A nanobody against a legume lipid transfer protein domain

The surface this nanobody covers is mostly helical: a stretch rich in leucine, alanine and serine, bordered by loops carrying asparagines. It belongs to a legume protein of the bifunctional inhibitor/plant lipid transfer protein/seed storage helical domain family. Every structure and outcome here is a computer prediction, not a laboratory measurement.

The target: MKVSYATLSVVLTLVALAETELYVTAVTCNALQLSACASAITSSNPPSSVCCSKLKEQRPCLCQYLKDPNLKKLVNSPNARKVANACGSPFPTC

The starting nanobody: EVQLVESGGGLVQPGGSLRLSCAASGVSSSNSVMGWFRQAPGKGREFVATHLRTGGSGRTNYADSVKGRFTISRDNAGNSVYLQMNSLRAEDTAVYYCLFFGRAYSNLSTLHPYWGQGTQVTVSS

Co-folded model of the target and the binder:
């Protein structure tokens, strides 16, 4: 009976840790999260710290955005590339 | 057609308060951002605050220079955004521009930033 209790407790702990890691490592791809970059992307304005933070968070999603015809012109622009470089997060090769 | 109408700017003494309003029309307010940027003379347009609306929830972001002094809010319908500005300082003097980042009813497939005409805020003793 003690082994069954300890086994159940370990399994429940491992499931909870796995779910916690999934939540921590998951990035939600939403181009709206880059709204703080709007002035820098649409003009030559320097990016804010919030813009750079969101760009780093969304970097794993950039290839998805570059493939989307509704986002491509906004994301694949000279100003957007300058912003990424200024934030230390240059665009990935897709 | 998309229209953004800002109001609430003016002249105020240091330490004073102002509340800016922006009403958006012609847009889908779900899954959209409304927010505020500002431009002081001779400077670029800088981020102030945004409100992201997704489903029934909202998420706010603030520039470090305004945290604790400015509060962004949005009406239940999501077509109007407000900026409560407290403890105003001379460096807050700027033209404040409303941003809508989202989809217009004229083209629900395209995510696009739209800007208002700006409202002047002047903080001077």
């Amino acid at each position: 009976m003690k082994v069954s209790y300890a086994t159940l407790s370990v399994v429940l702990t491992l499931v909870a840790l796995a779910e916690t890691e999934l939540y921590v490592t998951a990035v939600t791809c939403n181009a709206l999260q880059l709204s703080a970059c709007a002035s820098a992307i649409t003009s030559s304005n320097p990016p804010s710290s919030v813009c750079c933070s969101k760009l780093k968070e969304q970097r794993p999603c950039l290839c998805q955005y570059l493939k989307d015809p509704n986002l491509k012109k906004l994301v694949n622009s000279p100003n957007a590339r300058k912003v990424a470089n200024a934030c230390g997060s240059p665009f990935p090769t897709c | 057609e998309v229209q953004l109408v800002e109001s609430g700017g003016g002249l105020v003494q240091p330490g004073g308060s102002l509340r800016l309003s922006c009403a958006a029309s012609g847009v889908s307010s779900s899954n959209s951002v409304m927010g505020w940027f500002r431009q002081a003379p001779g400077k670029g347009r800088e981020f102030v605050a945004t409100h992201l609306r997704t489903g029934g929830s909202g998420r706010t972001n603030y520039a470090d220079s305004v945290k604790g002094r400015f509060t962004i809010s949005r009406d239940n319908a999501g077509n109007s955004v407000y900026l409560q500005m407290n403890s105003l300082r001379a460096e807050d003097t700027a033209v404040y521009y409303c941003l809508f980042f989202g989809r217009a009813y004229s083209n629900l497939s395209t995510l696009h930033p739209y800007w208002g005409q700006g409202t002047q805020v002047t903080v001077s003793s």

Numbering is sequential along each chain, with no antibody scheme. Each candidate is made from, and compared with, the best design so far, called the template. Swaps are always in the binder.

In CDR1, V33 rests against the target's L32 and S35. Does V33A make this a better binder? Yes, a far better one by prediction, and it becomes the template. Alanine only grazes those residues, but binder L52 now meets target Q33, and binder T54 and N61 hydrogen-bond to target N30 and K54, while R45 loses one bond. The smaller side chain probably lets the surfaces settle together.

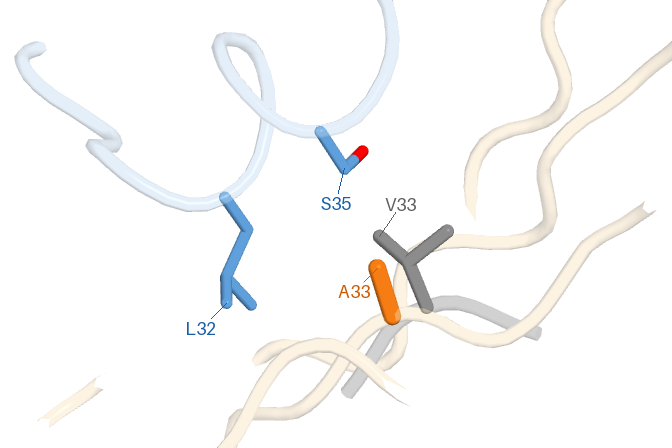
V33A beside target L32 and S35, with the old side chain gray, the new one orange and the target blue. These views use one predicted model apiece and draw its polar contacts as dashes; the text follows the consensus of the predictions, so the two can differ.

L111 in CDR3 lies against target L71 and makes a backbone hydrogen bond with N70. If L111M were built, would it beat the template? Probably not; they are predicted to be even, so leucine stays. Methionine keeps both contacts and reaches target L32, though neighbouring binder residues lose contacts. One flexible hydrophobic side chain apparently substitutes for another.

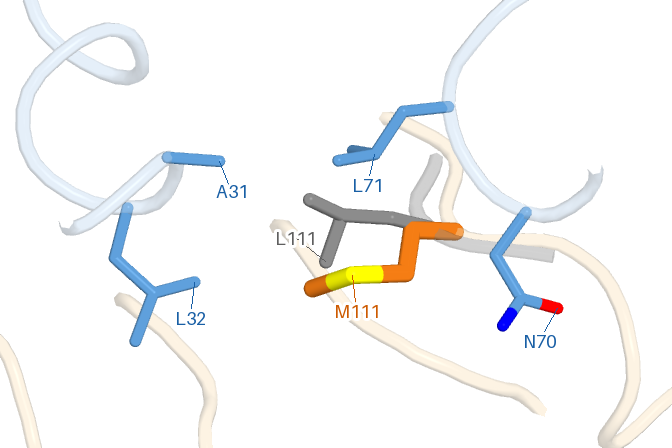
L111M with target A31, L32, N70 and L71.

L99 in CDR3 sits against target A38. Does L99F favour binding or disfavour it? The prediction strongly disfavours it. Phenylalanine meets target S35 instead, and binder F101, L111 and P113 each lose a contact. The ring seems too bulky here and may displace the loop.

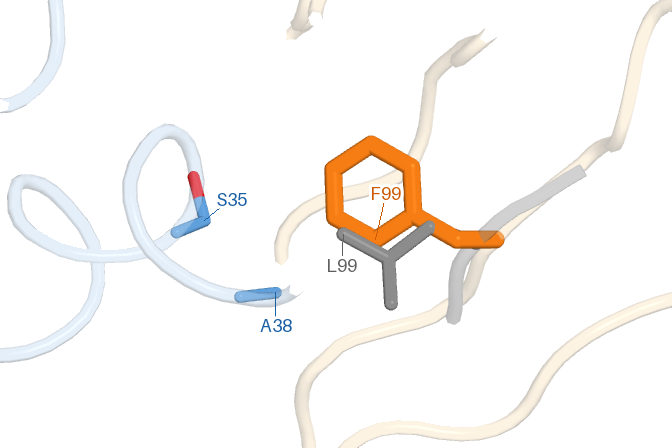
L99F with target S35 and A38.

A33 grazes target L32 and S35, while S109 in CDR3 hydrogen-bonds to the backbone of target N70. Do A33Q and S109L together leave binding intact? No, predicted binding is badly impaired, and no reliable complex emerges. Glutamine may crowd the space at 33, although this pair alone cannot assign the blame.

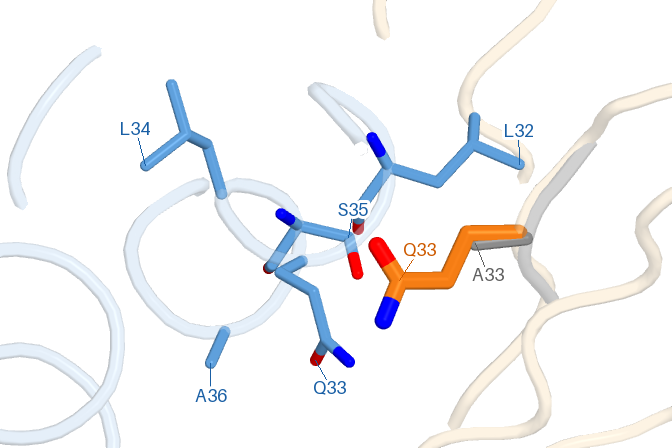
A33Q laid onto the template's pose, with target L32 through A36.

What does S109L alone, replacing that hydrogen-bonding serine, do to recognition of the target? Predicted recognition is essentially the same, and the template stands. Leucine only brushes N70, so the bond appears dispensable. This points to A33Q as the damaging half of the previous pair.

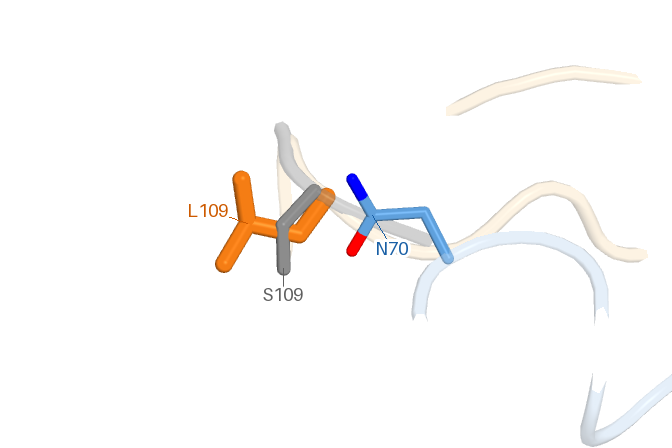
S109L beside target N70.

R103 in CDR3 has no lasting contact with the target. Does R103Y improve the binder? Yes, it is predicted to, and this becomes the template. Tyrosine lightly touches target N70 and L71, binder L111 gains target L74, and S109 loses its bond. The ring may help seat the loop, though such light contact does not fully explain the gain.

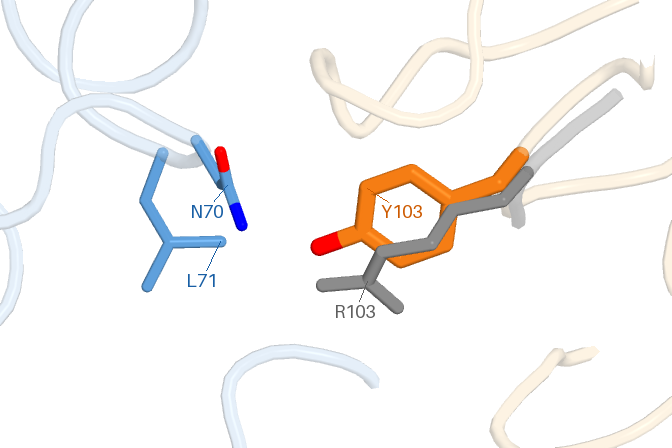
R103Y near target N70 and L71.

L111 now rests on target L71 and L74, besides bonding to N70. Would L111N outdo the template? Probably not; it is expected to fall far short. Asparagine keeps the backbone bond and L71 but loses L74, and binder F101 loses target L34. A polar amide likely suits this cluster of leucines poorly.

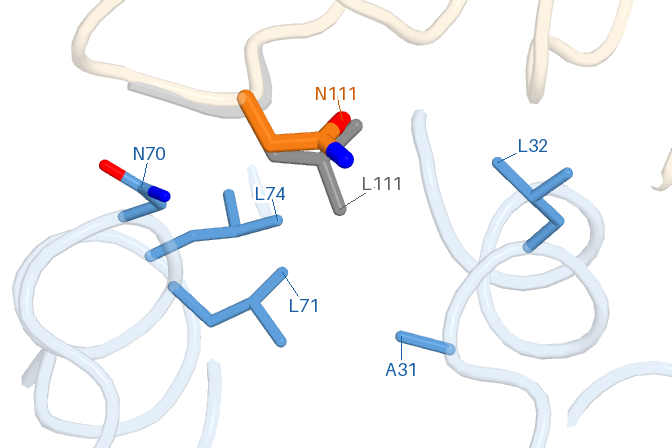
L111N with target A31, L32, N70, L71 and L74.

F101 in CDR3 covers target L32, L34, S35 and L74. Does F101S help binding or hinder it? It hinders it greatly in the prediction, which finds no dependable placement for the binder. Small, polar serine presumably leaves a hollow at the hydrophobic centre of the interface.

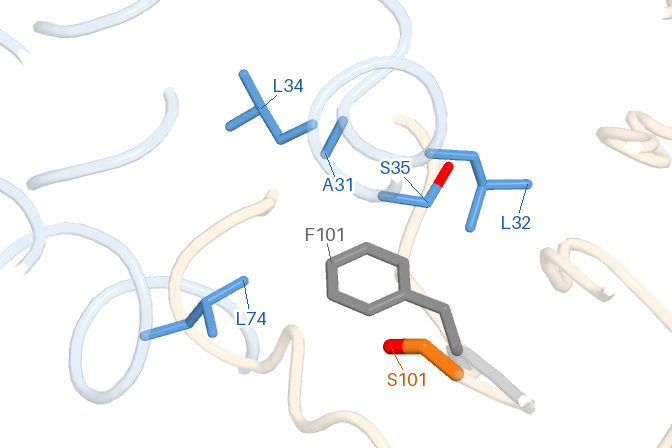
F101S laid onto the template's pose, with target L32, L34, S35 and L74.

T54 in CDR2 hydrogen-bonds to target N30, and L99 lies against target A38. Is binding preserved with T54S and L99R? No, modelled binding suffers severely, and the pose becomes uncertain. Burying a long, charged arginine against alanine is the likelier cause, but the pair does not separate the swaps.

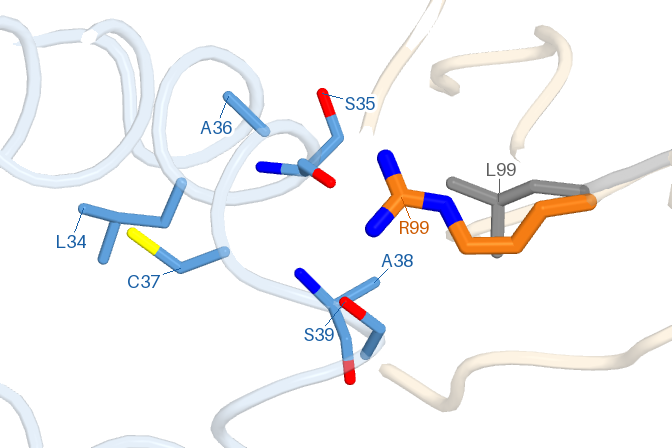
L99R laid onto the template's pose, with target L34 through S39.

F101 spans target L32, L34, S35 and L74, while P113, also in CDR3, touches T42. How do F101L and P113Y together affect recognition? Predicted recognition improves, and both enter the template. Leucine retains L32 and S35. Tyrosine lies across target L34, A38, I41, T42 and L74 and hydrogen-bonds to the backbone of L34. Binder F37, R45 and T50 also gain contacts. The smaller leucine may make room for the tyrosine, but neither swap can be credited alone.

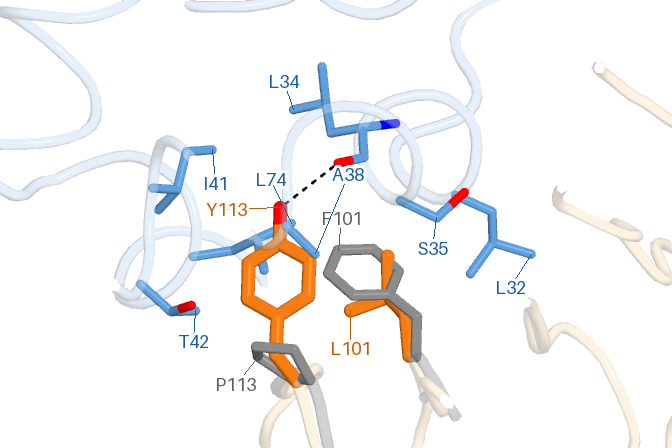
F101L and P113Y with target L32, L34, S35, A38, I41, T42 and L74.

Y113 thus touches five target residues and bonds to the backbone of one. Does Y113H make a better binder? No, a much worse one by prediction. Histidine keeps A38, T42 and L74 but loses I41 and both interactions with L34. Elsewhere, hydrogen bonds rearrange and binder R59 approaches target K54, a like charge. The shorter ring probably cannot reach as tyrosine does.

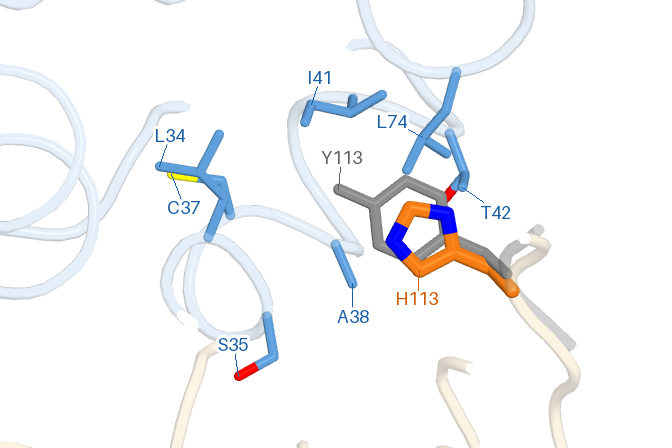
Y113H with target L34, A38, I41, T42 and L74.

T54 still hydrogen-bonds to target N30. Would a variant with only T54S beat the template? Probably not; they are computed to be level, and threonine stays. Serine merely brushes target N30 and L32, so this bond seems to matter little. That supports blaming L99R earlier, although the template has since changed.

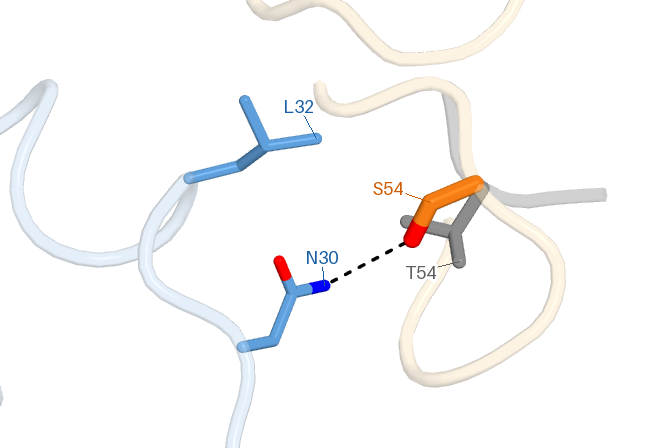
T54S near target N30 and L32.

L101 sits against target L32 and S35. Is L101V favourable or unfavourable for binding? It is predicted to be very unfavourable. Valine touches the same residues, but binder Y113 loses its backbone bond to target L34. A shorter side chain, branched close to the backbone, may fill the space poorly and unsettle the tyrosine.

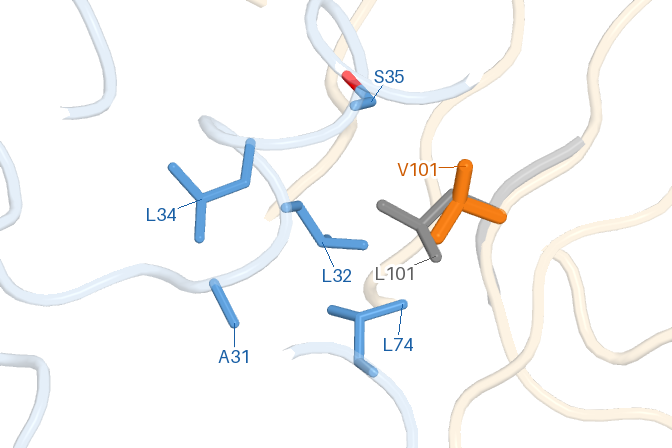
L101V with target L32, L34, S35 and L74.

T50 in CDR2 rests on target S35, and S109 grazes target P69 and N70. Do T50S and S109E leave binding intact? No, predicted binding is impaired. Serine scarcely reaches S35, and glutamate only skims N70. Losing threonine's methyl group may loosen the fit, but the new charge could also contribute.

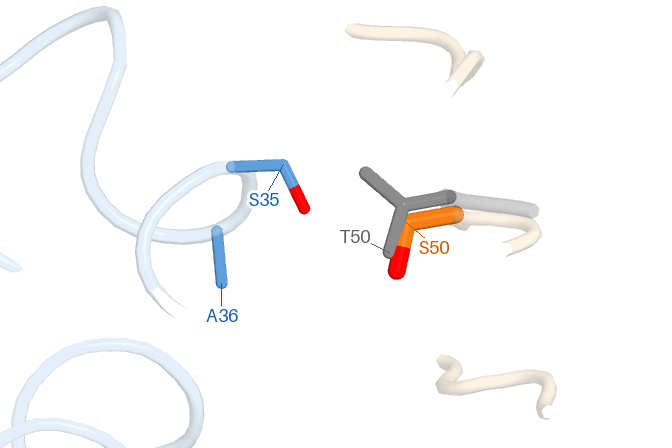
T50S beside target S35 and A36.

T50 meets target S35, while T110 in CDR3 leans on target K73. What happens to recognition with T50Q and T110N? It suffers greatly in the prediction. Yet glutamine hydrogen-bonds to target Q33, S35 and the backbone of A36, and asparagine keeps K73. The contacts do not explain the loss; burying a larger polar group may cost more than its bonds repay.

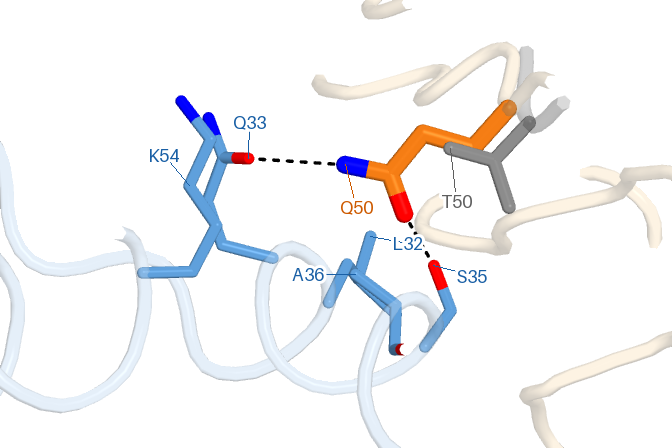
T50Q with target L32, Q33, S35, A36 and K54.

In this template L111 touches target L32 and L71 and bonds to N70. Does L111I give a better binder? No, it is predicted to be no different, so leucine remains. Isoleucine keeps the backbone bond and L71, trading L32 for L74. Alongside methionine and asparagine, this suggests that hydrophobic character matters more here than exact shape.

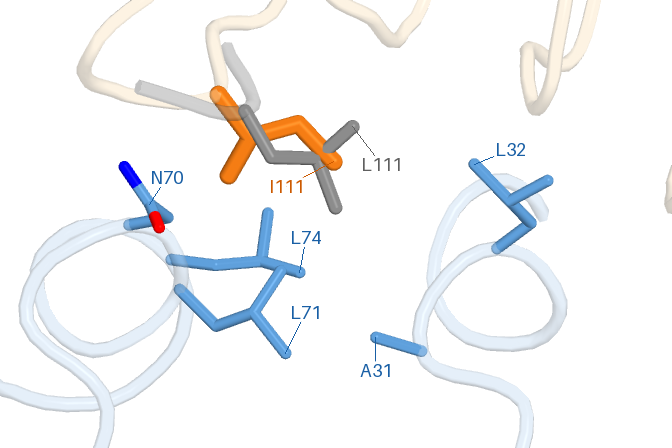
L111I with target A31, L32, N70, L71 and L74.

S32 in CDR1 and R53 in CDR2 each just brush target L32. Would S32F with R53A surpass the template? Probably not; the pair is expected to fall far short, with no trustworthy pose. Either swap might disturb the shape of its loop, and their effects cannot be separated.

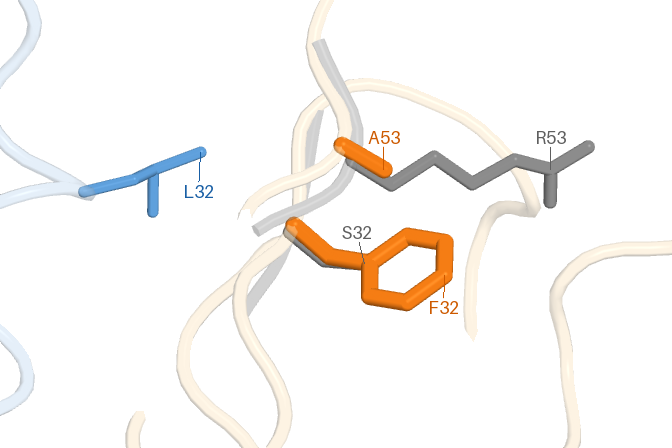
S32F and R53A near target L32.

Binder S32 makes only that light contact with target L32. Does S32G favour binding or disfavour it? The prediction disfavours it heavily. Glycine still grazes L32, while binder T110 loses target K73 and binder R59 nears the like-charged target K54. These small shifts hardly explain the drop; serine may help hold CDR1 in shape.

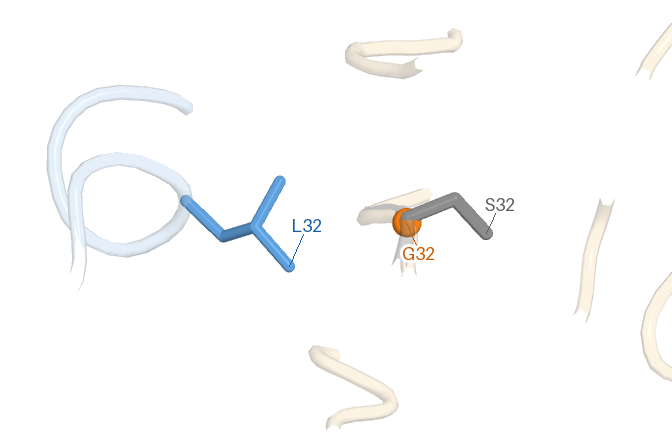
S32G near target L32.

The best design carries V33A, F101L, R103Y and P113Y. It is predicted to bind far better than the starting nanobody, with a confidently modelled interface.

Its sequence: EVQLVESGGGLVQPGGSLRLSCAASGVSSSNSAMGWFRQAPGKGREFVATHLRTGGSGRTNYADSVKGRFTISRDNAGNSVYLQMNSLRAEDTAVYYCLFLGYAYSNLSTLHYYWGQGTQVTVSS

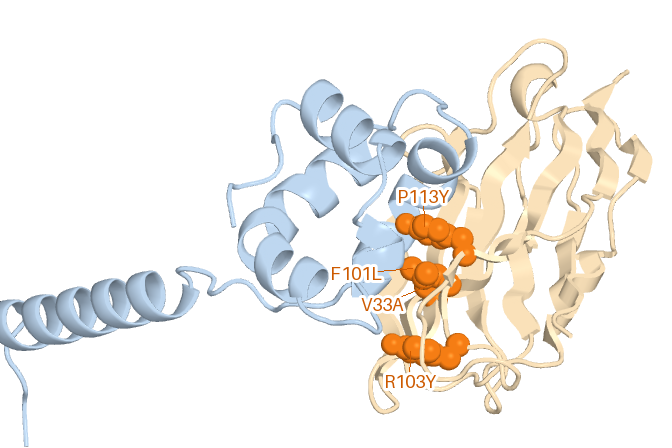
The final complex, with the target pale blue, the binder pale orange and the side chains that differ from the start as orange spheres.

The predictions favour close, largely hydrophobic coverage of the target helix from L32 to T42, extending to L71 and L74. In the binder, that means small alanine at 33, leucine at 99, and leucine at 101 paired with tyrosine at 113, which supplies both a broad ring and a bond to the target backbone. Position 111 accepts leucine, isoleucine or methionine, and tyrosine is preferred to arginine at 103. Framework F37, F47, R45 and W115 also cover the target, though they go untested. Serine at 32 and threonine at 50 are best kept, while the hydrogen bonds from 54 and 109 appear optional.

The predictions argue against extra bulk at 33 or 99, arginine at 99, serine or valine at 101, asparagine at 111, histidine at 113 and glycine at 32. On this surface, a snug fit appears to count for more than additional hydrogen bonds.